# Interface substitutions in an antibody Fv against a bacterial DUF2442 domain-containing protein

Target, a bacterial DUF2442 domain-containing protein: MSTLIDMPRTACFRNGEIIIYMKSGAELRFPVAKNLRLAKGTARQLNNIEISPFGVHWPDLDEDLSFRGIADGDYGQRRKKA

Starting Fv: VH: QVQLQESGPGLVKPSETLSLTCTVSGFSVGKGFWHWVRQAPGKGLEWLGVIFGDGDEYYNTPFTSRLTISVDTSKNQFSLKLSSVTAADTAVYYCARGTASGFDHWGQGTLVTVSS VL: EIVLTQSPDFQSVTPKEKVTITCRASQSVDTYVHWYQQKPDQSPKLLIKHADTLQSGIPSRFSGSGSGTDFTLTINSLEAEDAATYYCQQTANQGFTFGQGTKLEIK

Predicted structure:
Amino acid sequence: MSTLIDMPRTACFRNGEIIIYMKSGAELRFPVAKNLRLAKGTARQLNNIEISPFGVHWPDLDEDLSFRGIADGDYGQRRKKA
Amino acid sequence: QVQLQESGPGLVKPSETLSLTCTVSGFSVGKGFWHWVRQAPGKGLEWLGVIFGDGDEYYNTPFTSRLTISVDTSKNQFSLKLSSVTAADTAVYYCARGTASGFDHWGQGTLVTVSS
Amino acid sequence: EIVLTQSPDFQSVTPKEKVTITCRASQSVDTYVHWYQQKPDQSPKLLIKHADTLQSGIPSRFSGSGSGTDFTLTINSLEAEDAATYYCQQTANQGFTFGQGTKLEIK
Repeated sequence: MSTLIDMPRTACFRNGEIIIYMKSGAELRFPVAKNLRLAKGTARQLNNIEISPFGVHWPDLDEDLSFRGIADGDYGQRRKKA
Repeated sequence: QVQLQESGPGLVKPSETLSLTCTVSGFSVGKGFWHWVRQAPGKGLEWLGVIFGDGDEYYNTPFTSRLTISVDTSKNQFSLKLSSVTAADTAVYYCARGTASGFDHWGQGTLVTVSS
Repeated sequence: EIVLTQSPDFQSVTPKEKVTITCRASQSVDTYVHWYQQKPDQSPKLLIKHADTLQSGIPSRFSGSGSGTDFTLTINSLEAEDAATYYCQQTANQGFTFGQGTKLEIK
């Protein structure tokens, strides 16, 4: 079986930040204030995180972010109005 | 609610590029995780890849050299291109929305036959 | 690649009986297993997510269990409309896979 390099282990909301702990030991971090939907969330909503191998989803806030995007500094901060 | 609809040619010649579009309604394609899955006649389901609304894409390993998934937020669509097709690529192709919690919305599927 | 092996491949069942379908993963997938129902000429329909959580709108006669490598879908008191092919899926790595399917028919 091929290795799952930089797969997520867990994620949480802590001290105003989202923190994603990767199996490699790396961490992806960003302040929720950078994301309009997350900035409006309660701690409970922000800690309700569905983790996939590709990214994270907040069901209570209907927000999704990819790990590649987060690593590149894209936290959803400048989304175009549809 | 969220609805997905596949469209594209049902017949593709060998060695050419299979091209499909999934039109999303009831939700912005700029958000979420958008998948392509296929099913050869009489066979099981095969995951092809995913694209995020921001354009990040991930492909199942066998398809990394032939598959491109893209998103067009202005049309609320995401698309599949599979190059160099053979008869083995004949299948019903589904678009789907989902996360690591499973795929909760699927298109109706469209049959693509690869034949001379 | 994580291979999911379902048992049985095919089962003919009498209405109102209990049906059990198994899914075995070639390595641990934690609870990242989901179950789908697919009727002929239809797209798959999500039944159970995360091994044991019933999807909204799915009848309570469906249930799921398991973690790690061994997973079970149970249909209590089978209905005629449950004749379909059932698939398990893992989402524990970047190469999502499905089981080969279990076809249920009504006697």

The site centred on target strands spanning E50 to S66. It combined a hydrophobic loop, P53 and F54, with the acidic residues E50, D62 and D64, flanked by R37, R68 and the N-terminal loop. All structures and binding outcomes described here were computational predictions, not measurements.

Antibody residues are labelled heavy or light, and all others belong to the target. Numbering is sequential along each chain and follows no antibody scheme. Each candidate was made from the best design so far.

## The acidic patch and the P53–F54 loop

The binder with heavy F27L was predicted to be comparable to the starting design. In CDR-H1, the phenylalanine had rested against D62, whereas leucine made no lasting contact, and heavy T99 lost its hydrogen bond to E50. Neither interaction seemed essential, and the substitution was not kept.

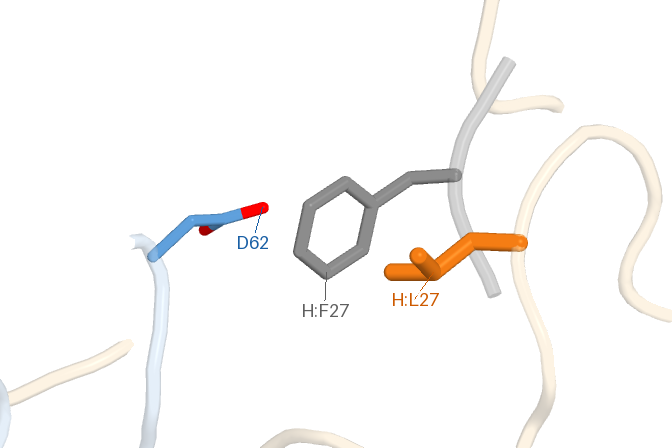
Heavy F27L near target D62, with the old side chain in gray, the new one in orange and target residues in blue. The close-ups each come from a single predicted structure, whose polar contacts are dashed; the discussion ignores those that don't recur across predictions.

Heavy V50W/S101R appeared to compromise predicted binding and was discarded. The CDR-H2 valine had touched F54, and the CDR-H3 serine had hydrogen-bonded to E50. The candidate could not be placed reliably on the target. Crowding by the larger side chains was plausible, but neither could be blamed individually.

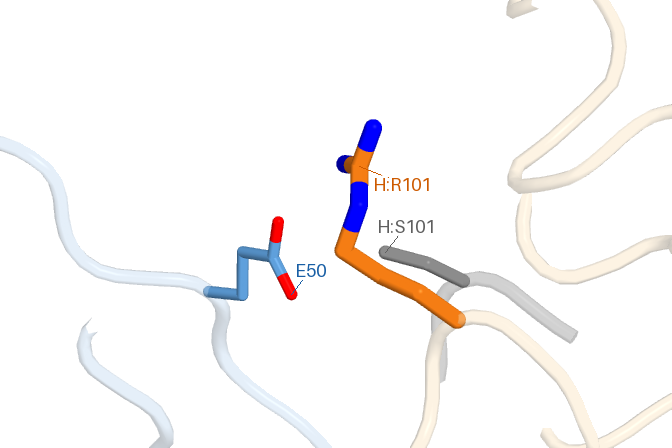
Heavy S101R with target E50.

Against the best design so far, light F96Y was computed to bind better and was carried forward. Both CDR-L3 rings lay against P53 and F54, so the contacts did not explain the gain. Tyrosine preserved an aromatic face suited to this hydrophobic loop while adding a polar hydroxyl.

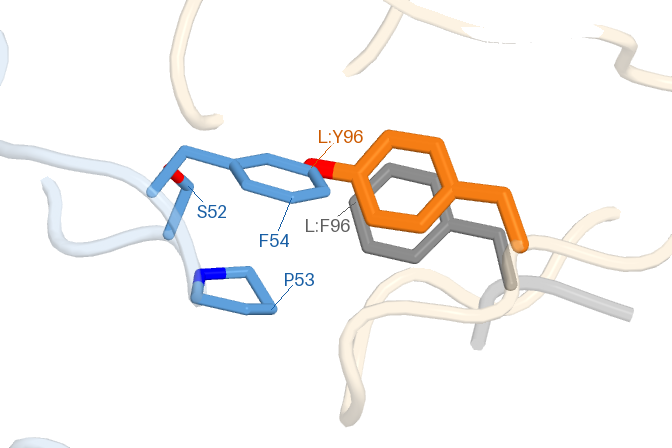
Light F96Y with target S52, P53 and F54.

## Heavy-chain loops along E63 to R68

In terms of predicted binding, heavy K31R was an improvement over the best design so far and was retained. The CDR-H1 lysine had lain against the like-charged R37. Arginine touched both R37 and R79 but also formed a salt bridge with E63, while light K49 gained one with E50. The new charge pairing may have outweighed the repulsion.

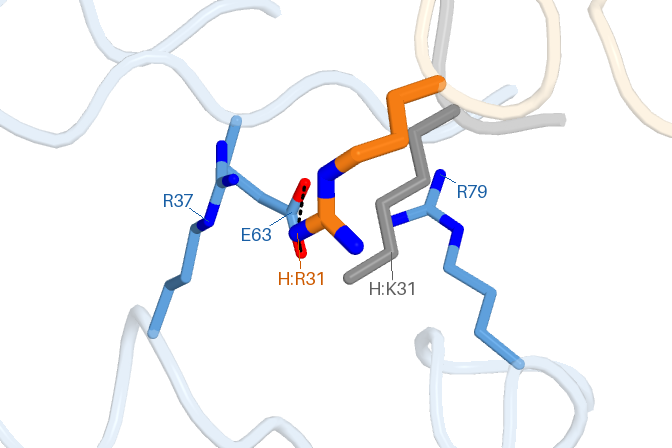
Heavy K31R with target R37, E63 and R79.

The candidate with heavy F52Y/light Y96F was predicted to match the best design so far and was not adopted. The CDR-H2 tyrosine kept the packing along D64, L65 and S66 and added hydrogen bonds to R79 and the D64 backbone. Light F96 still met P53 and F54. Because it reversed an earlier gain, the substitutions may have offset each other.

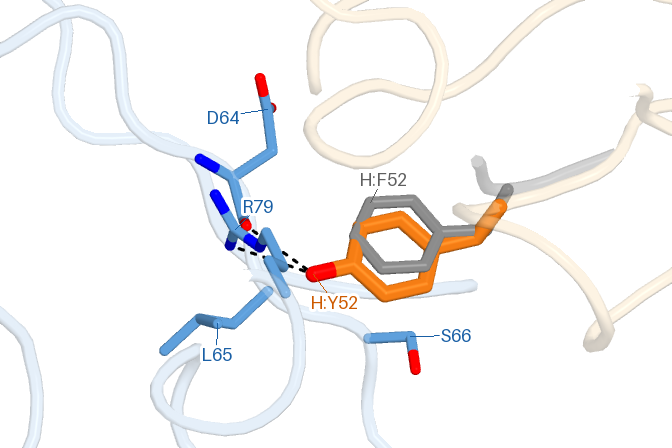
Heavy F52Y with target D64, L65, S66 and R79.

Heavy E57D appeared neutral in the prediction and was left out. Either acidic CDR-H2 residue only grazed R68. The salt bridge between light K49 and E50 disappeared without evident cost, suggesting that it contributed little.

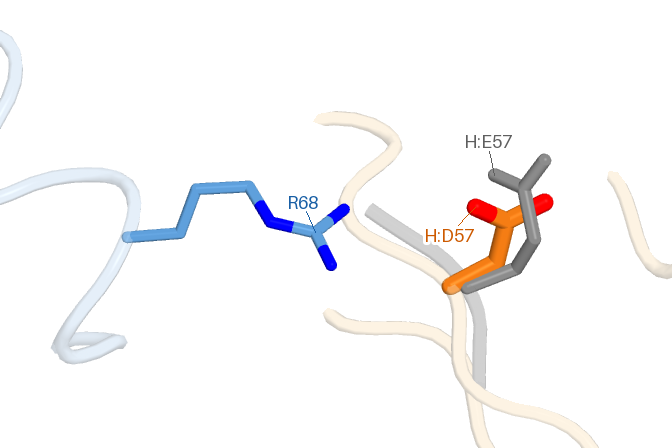
Heavy E57D with target R68.

## Contacts around F54, E50 and D62

Relative to the best design so far, heavy S101N/light Y96H was computed to bind far worse and was dropped. Asparagine kept the hydrogen bond to E50, and histidine still met P53 and F54. Elsewhere, heavy R97 lost its salt bridge to D62, heavy F33 its contact with L65, and heavy T99 its contact with H57. The smaller, more polar ring or the longer asparagine may have shifted the fit.

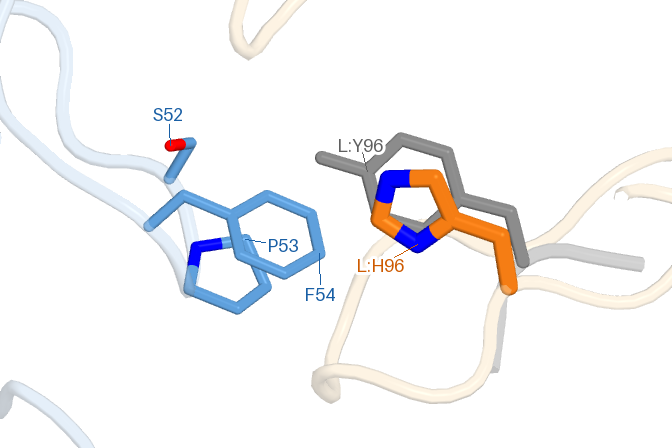
Light Y96H with target S52, P53 and F54.

For modelled binding, heavy Y58A/light Y96W was a large step backward and was rejected. Both tyrosines had contacted F54, with light Y96 also covering P53, and no reliable bound arrangement emerged after their replacement. Removing one ring while enlarging the other may have distorted the enclosure around F54, although their effects were not separated.

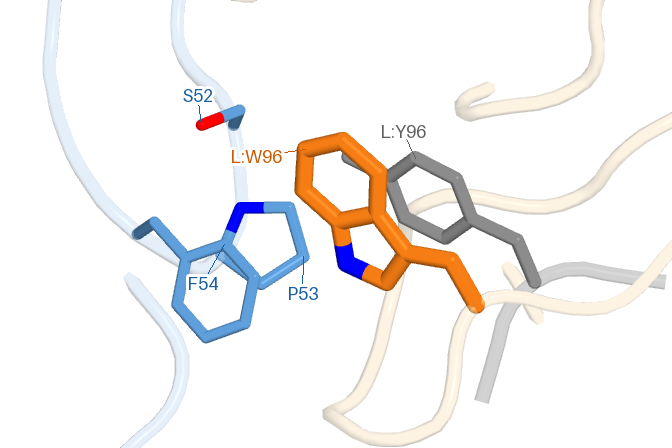
Light Y96W with target S52, P53 and F54.

The binder with light K49R was expected to bind about as well as the best design so far. Either side chain at this framework position formed a salt bridge with E50, consistent with their shared positive charge. Lysine was kept.

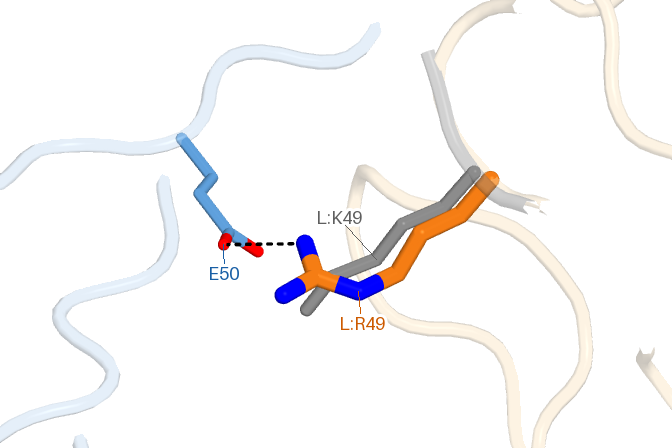
Light K49R with target E50.

Heavy F27W/R97E appeared to compromise predicted binding severely and was discarded. Heavy F27 had touched D62, while heavy R97 in CDR-H3 had paired with D62 and D64. The candidate had no dependable placement. Introducing a carboxylate beside these acids was the likelier cause, given the earlier tolerance of leucine at heavy position 27, but the bulky tryptophan could also have contributed.

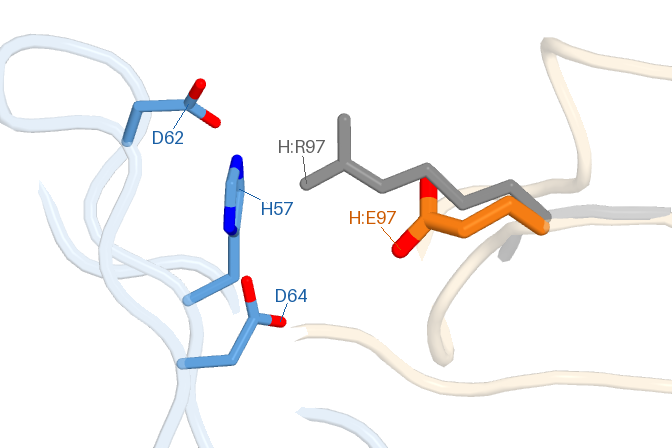
Heavy R97E, laid onto the earlier design's pose, with target H57, D62 and D64.

## The target's N-terminal loop

Compared with the best design so far, heavy G55D/light Q94R was computed to bind better, and both substitutions were carried forward. Heavy position 55 in CDR-H2 made no persistent contact before or after. In CDR-L3, arginine preserved the glutamine's packing against M7 and F54 and its hydrogen bond to the P53 backbone. It added packing against L4 and hydrogen bonds to the L4 and D6 backbones. A long hydrogen-bond donor suits exposed loop carbonyls, which could explain the gain, though neither substitution was tested alone.

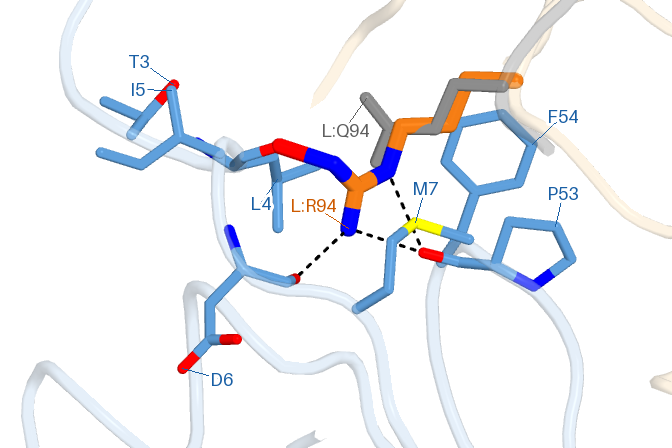
Light Q94R with target T3 to M7, P53 and F54.

In terms of predicted binding, heavy Y58H was neither a gain nor a loss and was not retained. The CDR-H2 histidine maintained contact with F54 and also reached L4, while heavy E57 lost a backbone hydrogen bond to R68. A smaller ring seemed sufficient here.

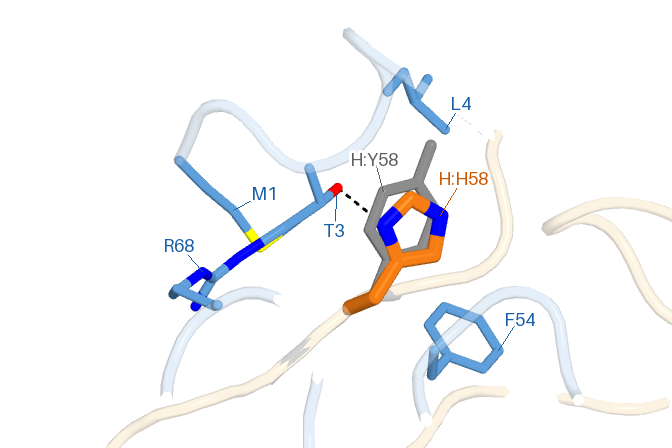
Heavy Y58H with target M1, T3, L4, F54 and R68.

## The strand surface around H57

The candidate with heavy F33L was predicted to be a weaker binder than the best design so far and was set aside. The CDR-H1 phenylalanine had spanned F54, D64, L65 and S66, whereas leucine reached only H57 and D64. Heavy R97 also lost its salt bridge to D64, and heavy A100 its contact with I51. New packing by heavy F52 against F54 and H57 apparently did not make up for the missing ring.

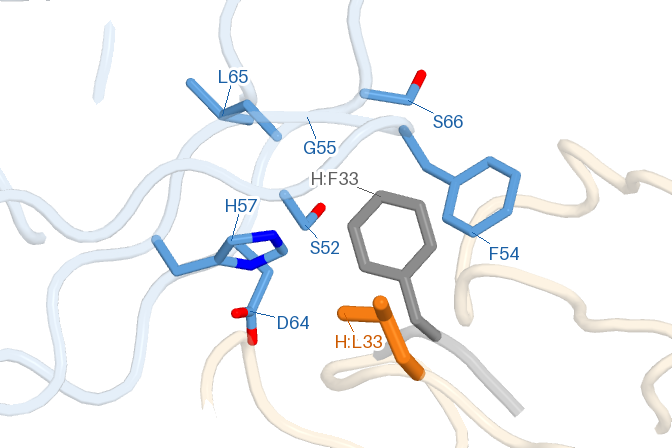
Heavy F33L with target residues including F54, H57, D64, L65 and S66.

Heavy T99N appeared neutral for modelled binding, so threonine stayed. The CDR-H3 asparagine remained against H57 and added a hydrogen bond to it, while light H50 gained contact with E50. The new bond may only have repaid the cost of removing water from the polar groups.

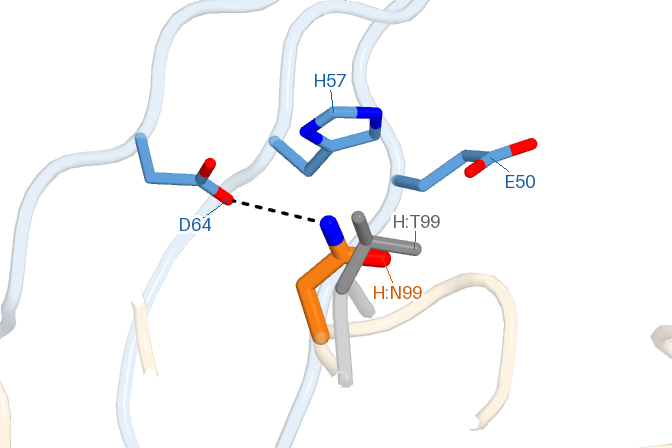
Heavy T99N with target E50, H57 and D64.

## CDR-L3 and CDR-H2 beside the hydrophobic loop

Set against the best design so far, light A92F was computed to be equivalent and was not adopted. Alanine had only brushed M7 and P53, and phenylalanine merely extended this glancing contact to K23. The added hydrophobic bulk seemed to find no surface to settle against.

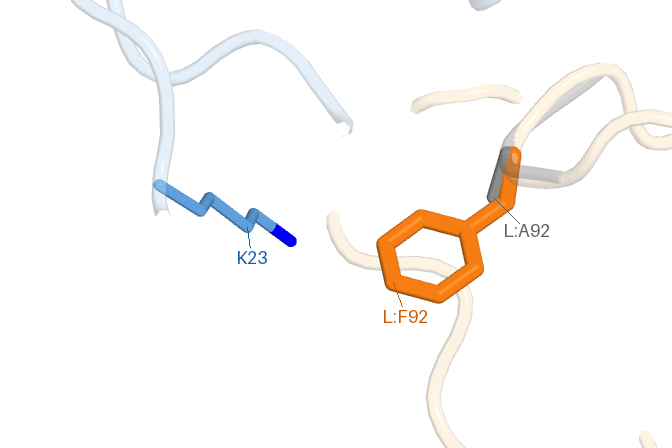
Light A92F with target K23.

For predicted binding, light Y96P was a step backward, and tyrosine was retained. Proline still touched F54 but lost P53. This single substitution supported a role for a ring broad enough to cover both residues, although proline might also have altered the CDR-L3 backbone.

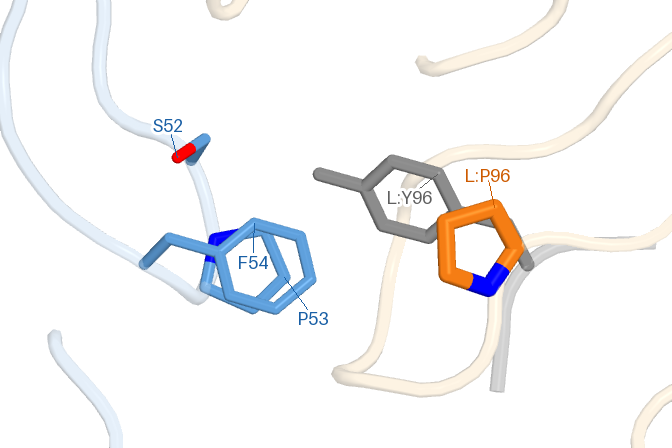
Light Y96P with target S52, P53 and F54.

The binder with heavy D56T was predicted to be on a par with the best design so far and was not kept. Aspartate had hydrogen-bonded to S66 and formed a salt bridge with R68, whereas threonine lay against F54. Neighbouring heavy D55 took over the bond to S66, perhaps cushioning the loss, although it also approached the like-charged D74.

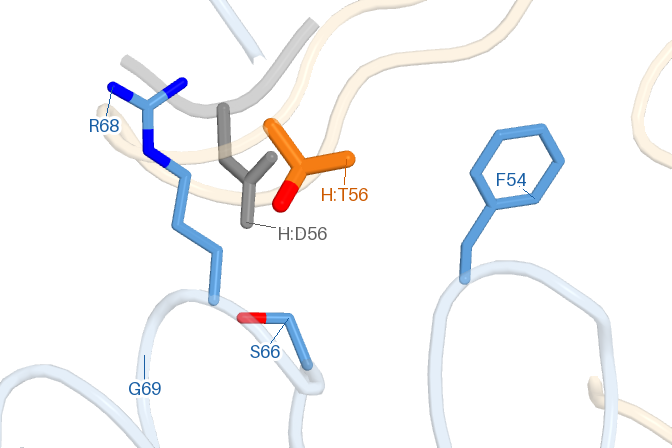
Heavy D56T with target F54, S66, R68 and G69.

Heavy V50L appeared neutral in the prediction, and valine remained. Both aliphatic side chains contacted F54, suggesting room for a modest increase in size but no benefit from it.

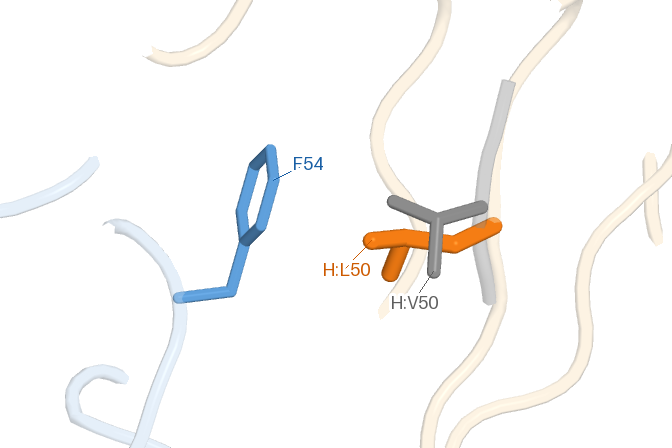
Heavy V50L with target F54.

## The assembled interface

The best design overall carried heavy K31R/G55D and light Q94R/F96Y. It was predicted to bind far better than the starting Fv, and its interface was modelled with confidence.

Final Fv: VH: QVQLQESGPGLVKPSETLSLTCTVSGFSVGRGFWHWVRQAPGKGLEWLGVIFGDDDEYYNTPFTSRLTISVDTSKNQFSLKLSSVTAADTAVYYCARGTASGFDHWGQGTLVTVSS VL: EIVLTQSPDFQSVTPKEKVTITCRASQSVDTYVHWYQQKPDQSPKLLIKHADTLQSGIPSRFSGSGSGTDFTLTINSLEAEDAATYYCQQTANRGYTFGQGTKLEIK

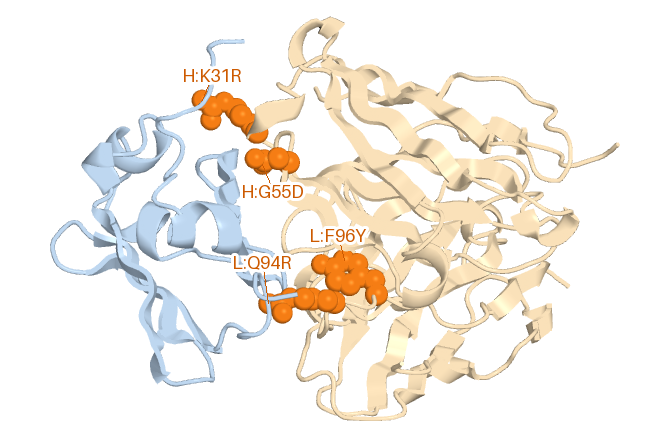
The whole final complex, with the target in pale blue, the binder in pale orange and side chains that differ from the start as orange spheres.

The predictions favored an aromatic and aliphatic enclosure around target P53 and F54. Tyrosine was the best residue tried at light 96, and phenylalanine outperformed leucine at heavy 33. Heavy W47, V50 and Y58 completed the enclosure, with leucine tolerated at heavy 50 and histidine at heavy 58.

Around this core, the predictions favored long, positively charged side chains: heavy R97 facing D62 and D64, heavy R31 reaching E63, and probably light R94 bonding to the backbone of the target's N-terminal loop. Changes at heavy 27, 56, 57 and 99 or light 49 and 92, each made alone, brought no predicted advantage.

The clearest changes to avoid were those that removed the aromatic ring at heavy 33 or light 96. Paired substitutions also argued, less specifically, against an acid at heavy 97, bulky residues at heavy 50 and 101, alanine at heavy 58, and histidine or tryptophan at light 96.